Mutating a minibinder against a DUF2200 protein

The target is a DUF2200 domain-containing protein from the Terrabacteria group: MGDDLSSVFKKVTRKGRTKEELAEVICWLTQLDTTELEQTITSTQTLAEFFAKIKLNPKANLIKGKVCGIQVEVLADPFLRKVRYLDKLVDELAQGKPMAKVLRT

The starting binder has 80 residues: NKLKKKYTKKLEKILKRMTSQPIPFFVYLMMSRLFSLISNDKFTKENYESFKEFLSKSKNKEIKEYLKLLEKFSKEYFKQ

Folding the sequences together gives this model.
């Protein structure tokens, strides 16, 4: 099950990107550690429940630009903005952006 | 491109509905990644086929709708 998702992720991202790098991006954004992230992955909670419980990295407001044709920094809905922040970072990771640039300082 | 814009609006609507579904976290990420590939003009036959195979195993109604829309889009997109 997890191996199938990892295989698809590898095929649709830039060569050399790993699920460990994906986990690092998620942990940075959500301020979870790896144990907490693993618990999330194995849970049955919805995406809405997940984002309602977390407090984003304060530097998430440095995430700018478009994903899916929408500027992420102008989204008014706080929940949707959190989701689109994650989508934006995953897109940058998949495009091959250096981790130092994906993880805002 | 009007074709891309039309389909991405429909696909985004489905993704939004899915955020409140009991769908595994990584399934959402993969569908969101596919949506981003289309939006950024990086959609290829190879990644379409990979996503099609993966998503075809699901019995979830929203994923089936997403896949049907993706199939219609891909037929037009790869025609040229």
């Amino acid at each position: 099950m997890g191996d199938d998702l990892s295989s698809v992720f590898k095929k649709v991202t830039r060569k050399g990107r790993t699920k460990e790098e994906l986990a690092e991006v998620i942990c940075w954004l959500t301020q979870l550690d790896t144990t907490e992230l693993e618990q999330t992955i194995t849970s049955t909670q919805t995406l809405a429940e997940f984002f309602a419980k977390i407090k984003l990295n304060p530097k998430a407001n440095l995430i700018k630009g478009k994903v899916c044709g929408i500027q992420v920094e102008v989204l008014a809905d706080p929940f949707l903005r959190k989701v689109r922040y994650l989508d934006k970072l995953v897109d940058e990771l998949a495009q091959g952006k250096p981790m130092a640039k994906v993880l805002r300082t | 491109n009007k074709l891309k814009k039309k389909y991405t609006k429909k696909l985004e609507k489905i993704l939004k509905r899915m955020t409140s579904q009991p769908i595994p976290f990584f399934v959402y990420l993969m569908m969101s990644r596919l949506f981003s590939l289309i939006s950024n003009d990086k959609f290829t036959k190879e990644n379409y086929e990979s996503f099609k195979e993966f998503l075809s195993k699901s019995k979830n109604k929203e994923i089936k709708e997403y896949l049907k829309l993706l199939e219609k889009f891909s037929k037009e997109y790869f025609k040229q």

The site is largely helical, and the binder's second helix makes most of the contacts. Binder Phe25, Phe26, Leu29 and Met30 meet a hydrophobic surface that includes target Leu5, Phe9, Ile26, Leu47, Phe50 and Leu86. Alongside it, target Asp87 and Asp91 offer polar partners. All structures here are computed, not measured, and each effect on binding reflects how a prediction model judges the interface. Each step mutates the incumbent, the best design so far.

1. Pro22Thr + Ser32Tyr + Ser36Tyr makes the modelled interface deteriorate, and the binder can no longer be placed reliably. Pro22 only grazes the target, but the serines hydrogen-bond to target Asp87 and Asp91, respectively. Tyrosines may be too bulky for such close approaches, although the three mutations cannot be separated.

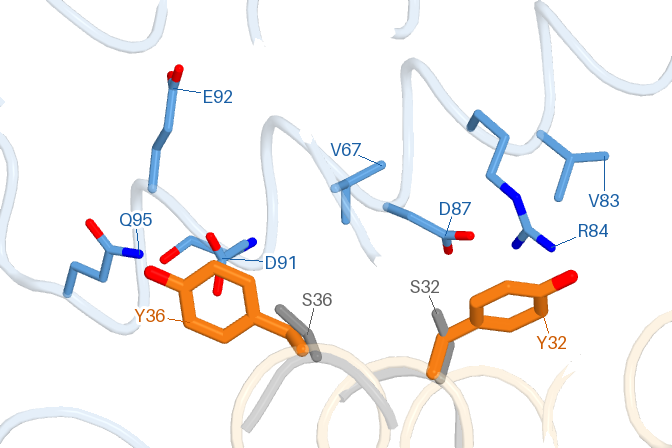
Ser32Tyr and Ser36Tyr overlaid on the earlier pose near target Asp87 and Asp91, with old side chains gray, new ones orange and target residues blue. Here and below, any dashes link polar atoms that lie close in one sampled model; some don't hold up in repeat predictions, and the text doesn't count them.

2. Gln21Thr leaves predicted affinity about the same, so the starting design stays. Either side chain merely brushes target Thr46 from a binder loop. Elsewhere, binder Arg33 loses its hydrogen bond to the target Val12 backbone, at no evident cost.

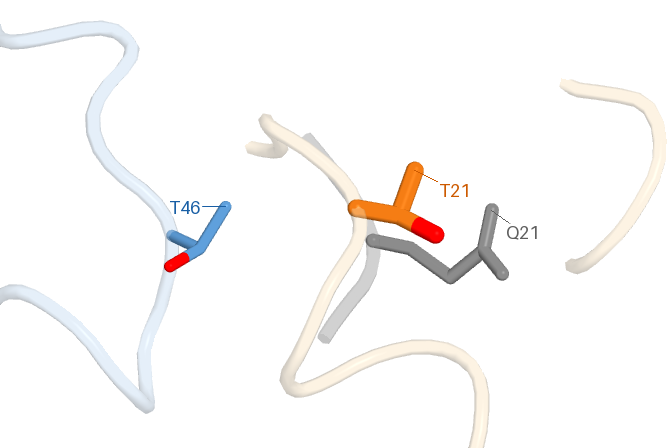
Gln21Thr beside target Thr46.

3. With Gln21Tyr + Leu37Phe + Phe54Val, the predicted effect is neutral. Tyr21 and Phe37 find no lasting partner, whereas Leu37 rests on target Val12. Val54 gives up packing against target Leu5 and Val8 and just reaches Lys11. New contacts, from binder Phe26 to target Phe9 and binder Phe51 to target Lys11, may compensate.

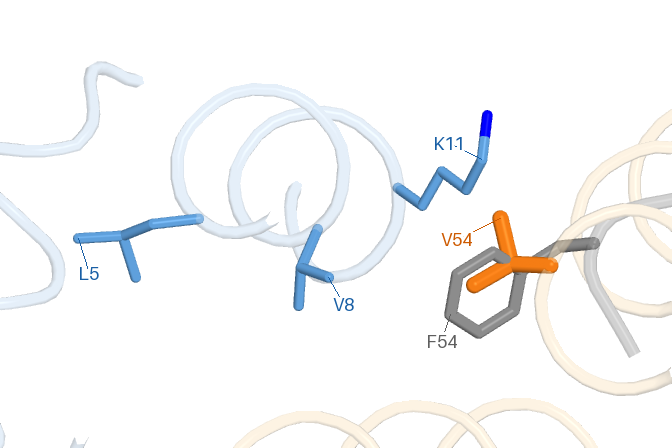
Phe54Val with target Leu5, Val8 and Lys11.

4. Leu29His weakens the modelled interaction, leaving no trustworthy pose. Leucine packs against target Leu86, within the hydrophobic surface. The likely problem is that histidine brings polar ring nitrogens to a place with little to satisfy them.

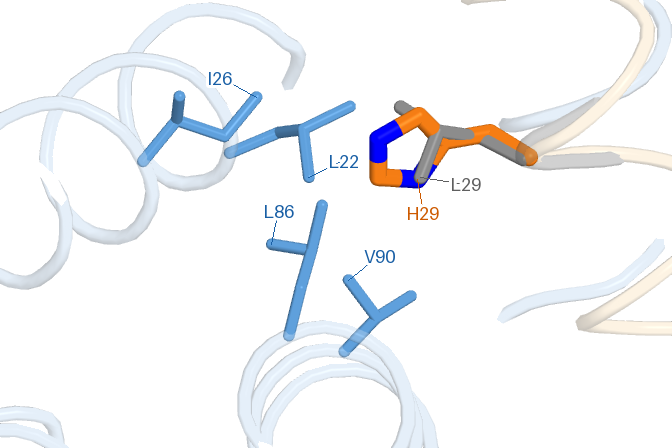
Leu29His overlaid on the earlier pose, near target Leu22, Ile26, Leu86 and Val90.

5. Phe25Val makes little difference to predicted affinity. Valine keeps the ring's contacts with target Leu47 and Phe50 but not those with Ile26 and Leu86. Binder Arg33 and Ser36 also each lose a hydrogen bond. The contacts do not explain why these losses are tolerated, and phenylalanine is retained.

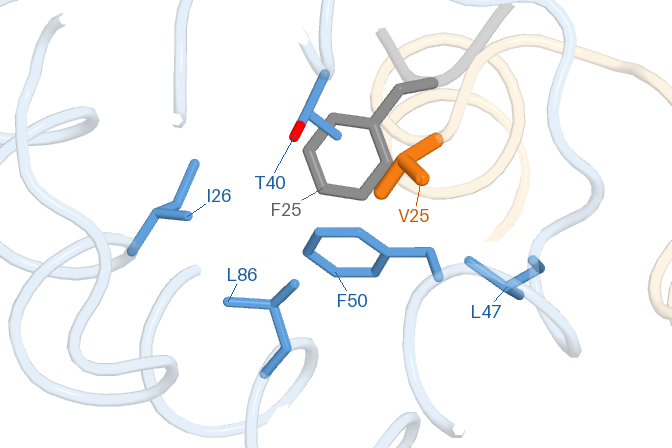
Phe25Val among target Ile26, Leu47, Phe50 and Leu86.

6. Glu12Leu + Phe25Tyr + Phe35Glu is expected to be a weaker binder. Its placement is uncertain, so we can reason only from the incumbent. Leu12 cannot make glutamate's salt bridge to target Arg84, Tyr25 adds a hydroxyl among hydrophobic neighbours, and Glu35 puts a charge where a ring lies against target Cys68. Any of these could be responsible.

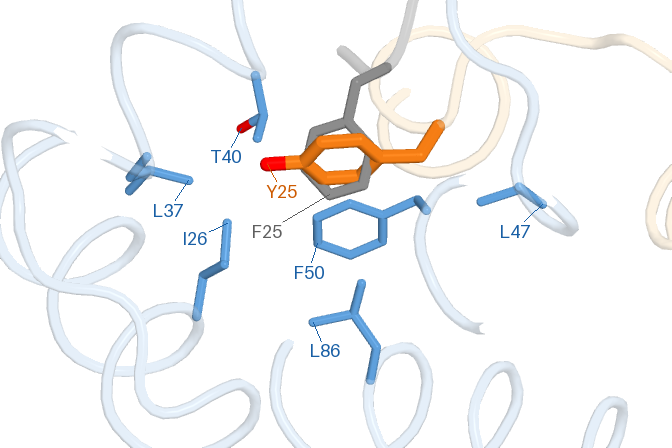
Phe25Tyr with target Ile26, Leu47, Phe50 and Leu86.

7. Predicted affinity falls with Glu12Ala + Leu29Lys + Leu37Glu, and no dependable pose emerges. Alanine cannot pair with target Arg84, and the leucines that contact target Leu86 and Val12 both become charged. Burying a charge is costly, which fits the histidine result at position 29, but Lys29 is not tested alone.

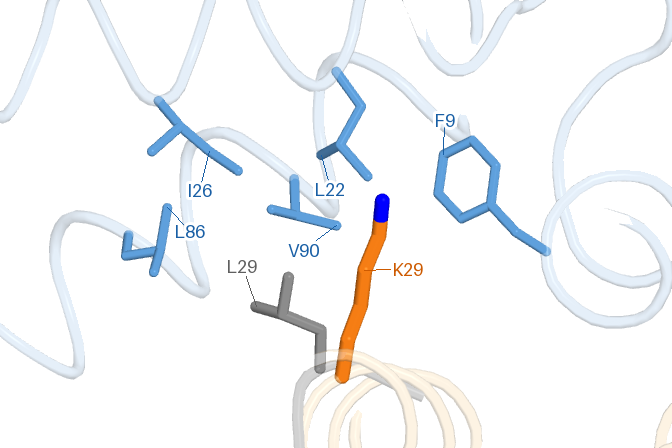
Leu29Lys overlaid on the earlier pose, near target Phe9, Ile26 and Leu86.

8. Gln21Ala has essentially no predicted effect. Alanine skims target Thr46 just as glutamine does. Together with the threonine and tyrosine variants, this suggests that the side chain at binder position 21 contributes little.

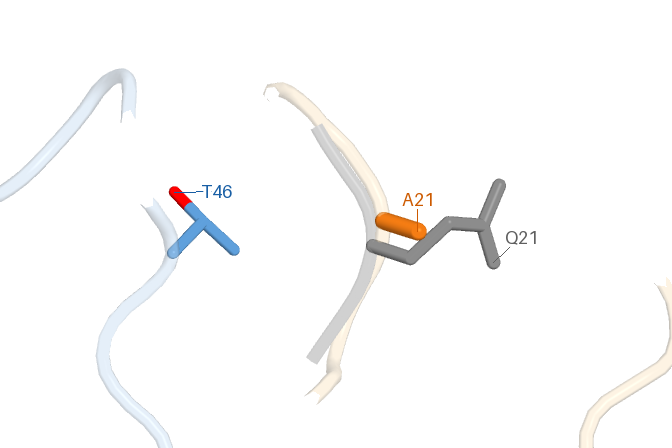
Gln21Ala beside target Thr46.

9. For Phe25His + Phe26Met + Phe35Met, the modelled interface deteriorates and the binding mode becomes uncertain. Three phenylalanines go at once, including Phe26, which sits against target Leu5, Leu22 and Ile41. Histidine is more polar and methionine more flexible, so poorer hydrophobic packing is plausible, though no single mutation can be blamed.

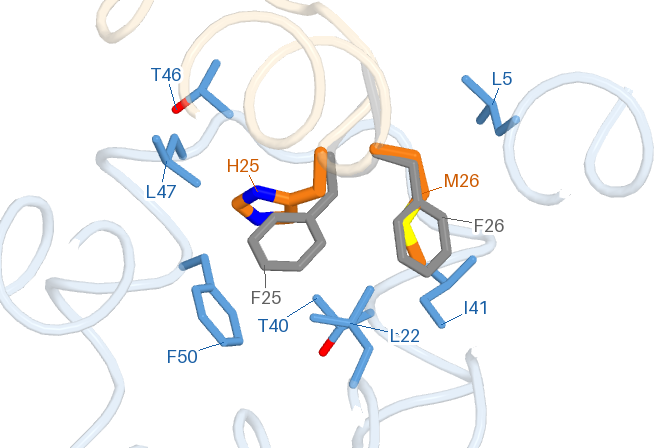
Phe25His and Phe26Met overlaid on the earlier pose, with target Leu5, Leu22, Ile41, Leu47 and Phe50.

10. After Phe54Leu, the modelled interaction is about as strong as before. The ring on the binder's third helix packs against target Leu5 and Val8, while leucine scarcely reaches Val8. As in step 3, this packing appears dispensable.

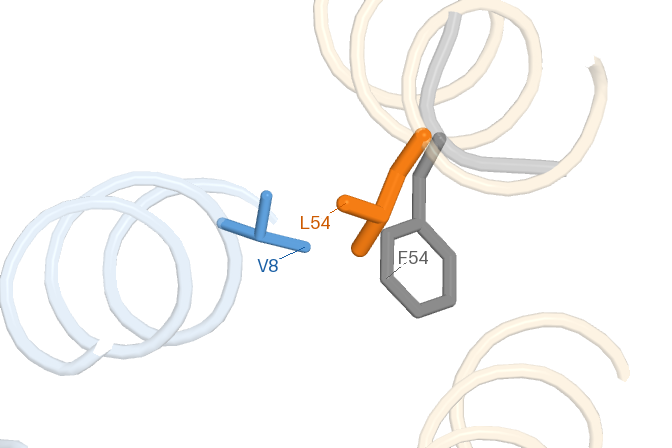
Phe54Leu near target Val8, with the old binder overlaid on the new pose.

11. Tyr28Arg holds predicted affinity level, and the starting design remains the incumbent. Tyrosine lies against target Leu47 and Val83 and hydrogen-bonds to Asp87. Arginine keeps Leu47 and forms a salt bridge with Asp87, but loses Val83 and approaches the like charge of target Arg84. Binder Lys16 also picks up target Leu80. The gains and losses probably cancel.

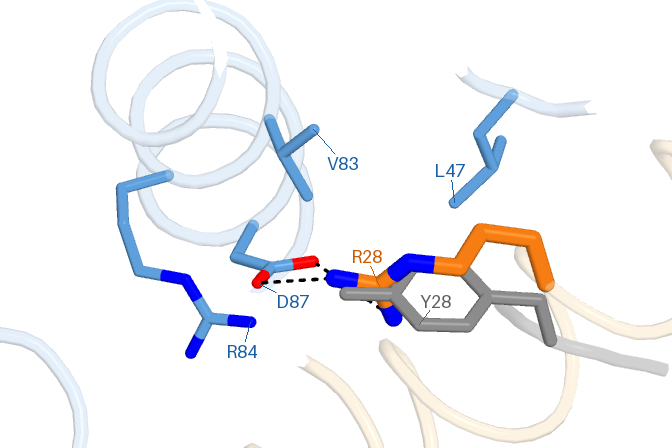
Tyr28Arg with target Leu47, Val83, Arg84 and Asp87.

12. With Asn40His, predicted affinity rises sharply, and this becomes the incumbent. Asparagine hardly reaches target Asp91 and Gln95. Histidine hydrogen-bonds to Asp91 and packs against Asp91, Ala94 and Gln95, so its larger polar ring seems to anchor this end of the helix. The binder also shifts: its Glu12 and Lys16 settle against target Cys68, with Lys16 hydrogen-bonding to that backbone. Binder Met30 leaves target Val8, and Arg33 gives up its Asp91 salt bridge and Val12 hydrogen bond. Some of the benefit may come from this repositioning.

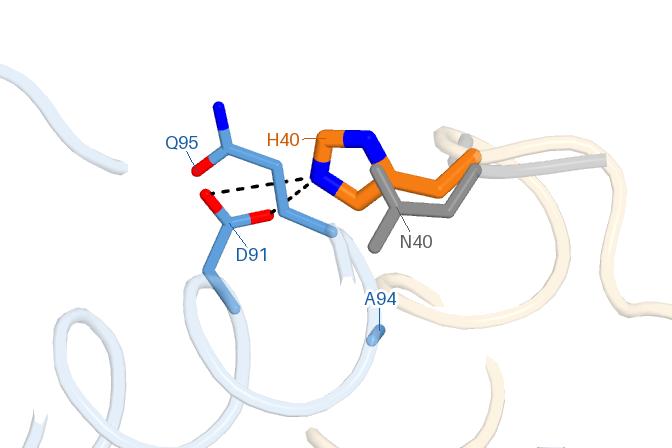
Asn40His with target Asp91, Ala94 and Gln95, with the old binder overlaid on the new pose.

13. Ser36Ala + Ser39Lys + Asp41Gly strengthens the modelled interaction, and all three mutations are carried forward. In the shifted pose, Ser36 rests on target Val90, a nonpolar contact that alanine preserves. Lys39 forms a salt bridge with target Asp91, where serine has no stable partner. Position 41, in a loop, makes no lasting contact either way, and binder Arg33 leaves Val90. The salt bridge is an attractive explanation, but it is not isolated.

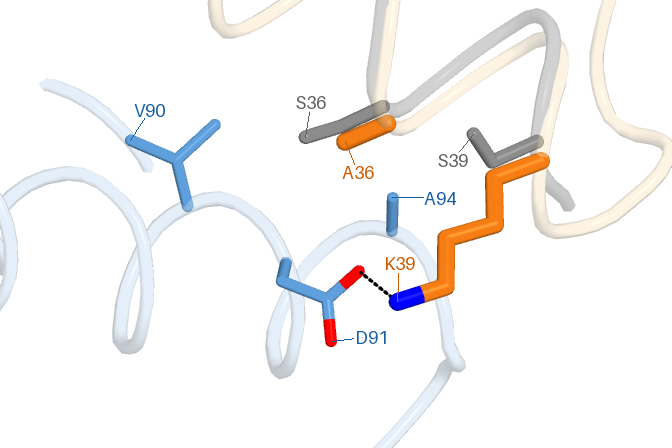
Ser36Ala and Ser39Lys with target Val90, Asp91 and Ala94.

14. The predicted effect of Phe26Tyr + Tyr28Val + Lys57Arg is strongly negative, with no reliable pose. Phe26 in the incumbent packs against target Leu5, Val8, Phe9 and Ile41, an unpromising setting for a hydroxyl. Valine cannot reproduce the hydrogen bonds from Tyr28 to target Arg84 and Asp87. Lys57 has no steady contact, so the other two positions are likelier causes.

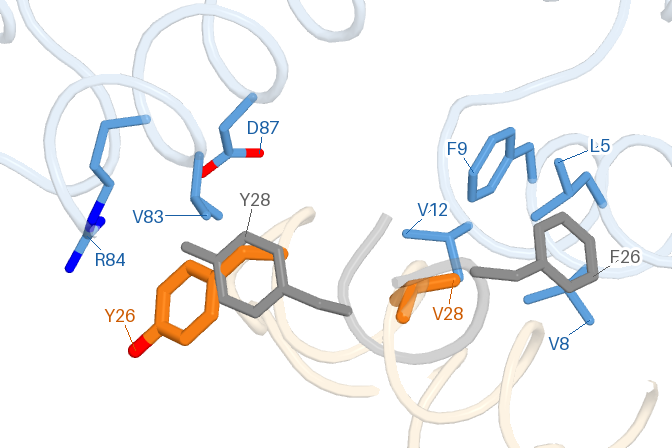
Phe26Tyr and Tyr28Val with target Leu5, Val8, Phe9, Arg84 and Asp87.

15. Phe25Ile is expected to be a much weaker binder. Isoleucine still contacts target Leu47, Phe50 and Leu86 and adds target Phe51, but loses Thr40 and a backbone hydrogen bond to Gln45. The binder moves: its Thr19 regains target Leu47, Ala48 and Phe79, while its Glu12 and Lys16 leave Cys68. Since valine is tolerated in the starting design, the ring may matter specifically for the pose adopted in step 12.

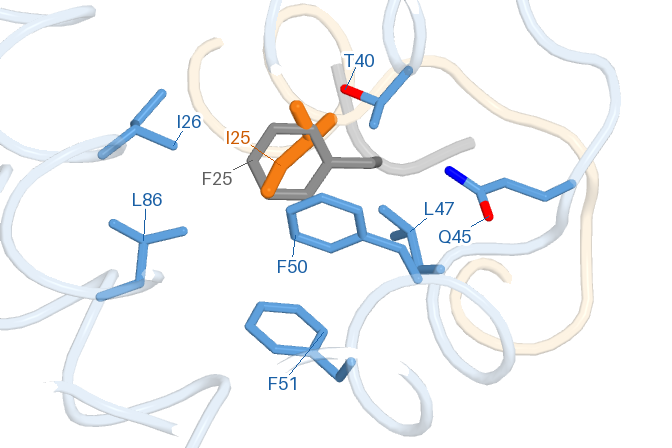
Phe25Ile among target Thr40, Gln45, Leu47, Phe50 and Leu86.

16. Leu15Phe + His40Phe + Phe51Glu makes predicted affinity fall steeply. The pose shifts, none of the new side chains holds a contact, and binder Thr19 leaves target Leu80. Leu15 only grazes target Cys68, but Phe40 cannot make histidine's hydrogen bond to Asp91, and Glu51 replaces a ring packed on target Val12. Losing His40 probably matters, given step 12, although its share is unknown.

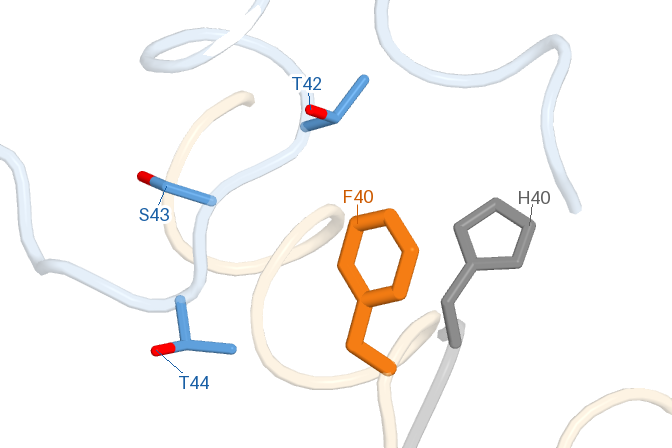
His40Phe near target Thr42, Ser43 and Thr44, with the old binder overlaid on the new pose.

The best design is that of step 13, carrying Ser36Ala + Ser39Lys + Asn40His + Asp41Gly. Its interface is modelled with confidence, and it is expected to be a much stronger binder than the start: NKLKKKYTKKLEKILKRMTSQPIPFFVYLMMSRLFALIKHGKFTKENYESFKEFLSKSKNKEIKEYLKLLEKFSKEYFKQ

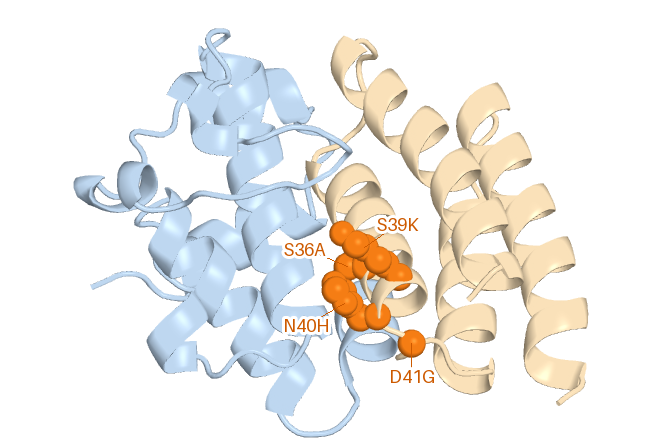
The final complex, with the target pale blue, the binder pale orange and side chains that differ from the start as orange spheres.

The predictions favor a hydrophobic centre with well-matched polar groups beside it. In the centre, keep binder Phe25 against target Leu47, Phe50 and Leu86, and Leu29 against Ile26 and Leu86. Phe26 against the target's first helix also looks worth keeping, though it is only changed in combinations. Target Asp87 suits hydrogen-bond donors such as binder Tyr28 and Ser32. At target Asp91, His40 has the clearest support, with Lys39 and a small residue at 36 favored as part of a group. Binder positions 21 and 54 look permissive in the starting pose. Avoid polar side chains in the hydrophobic centre and isoleucine at 25 in the final pose, and be wary of bulky rings at 32 and 36 or of losing the hydrogen bond at 40.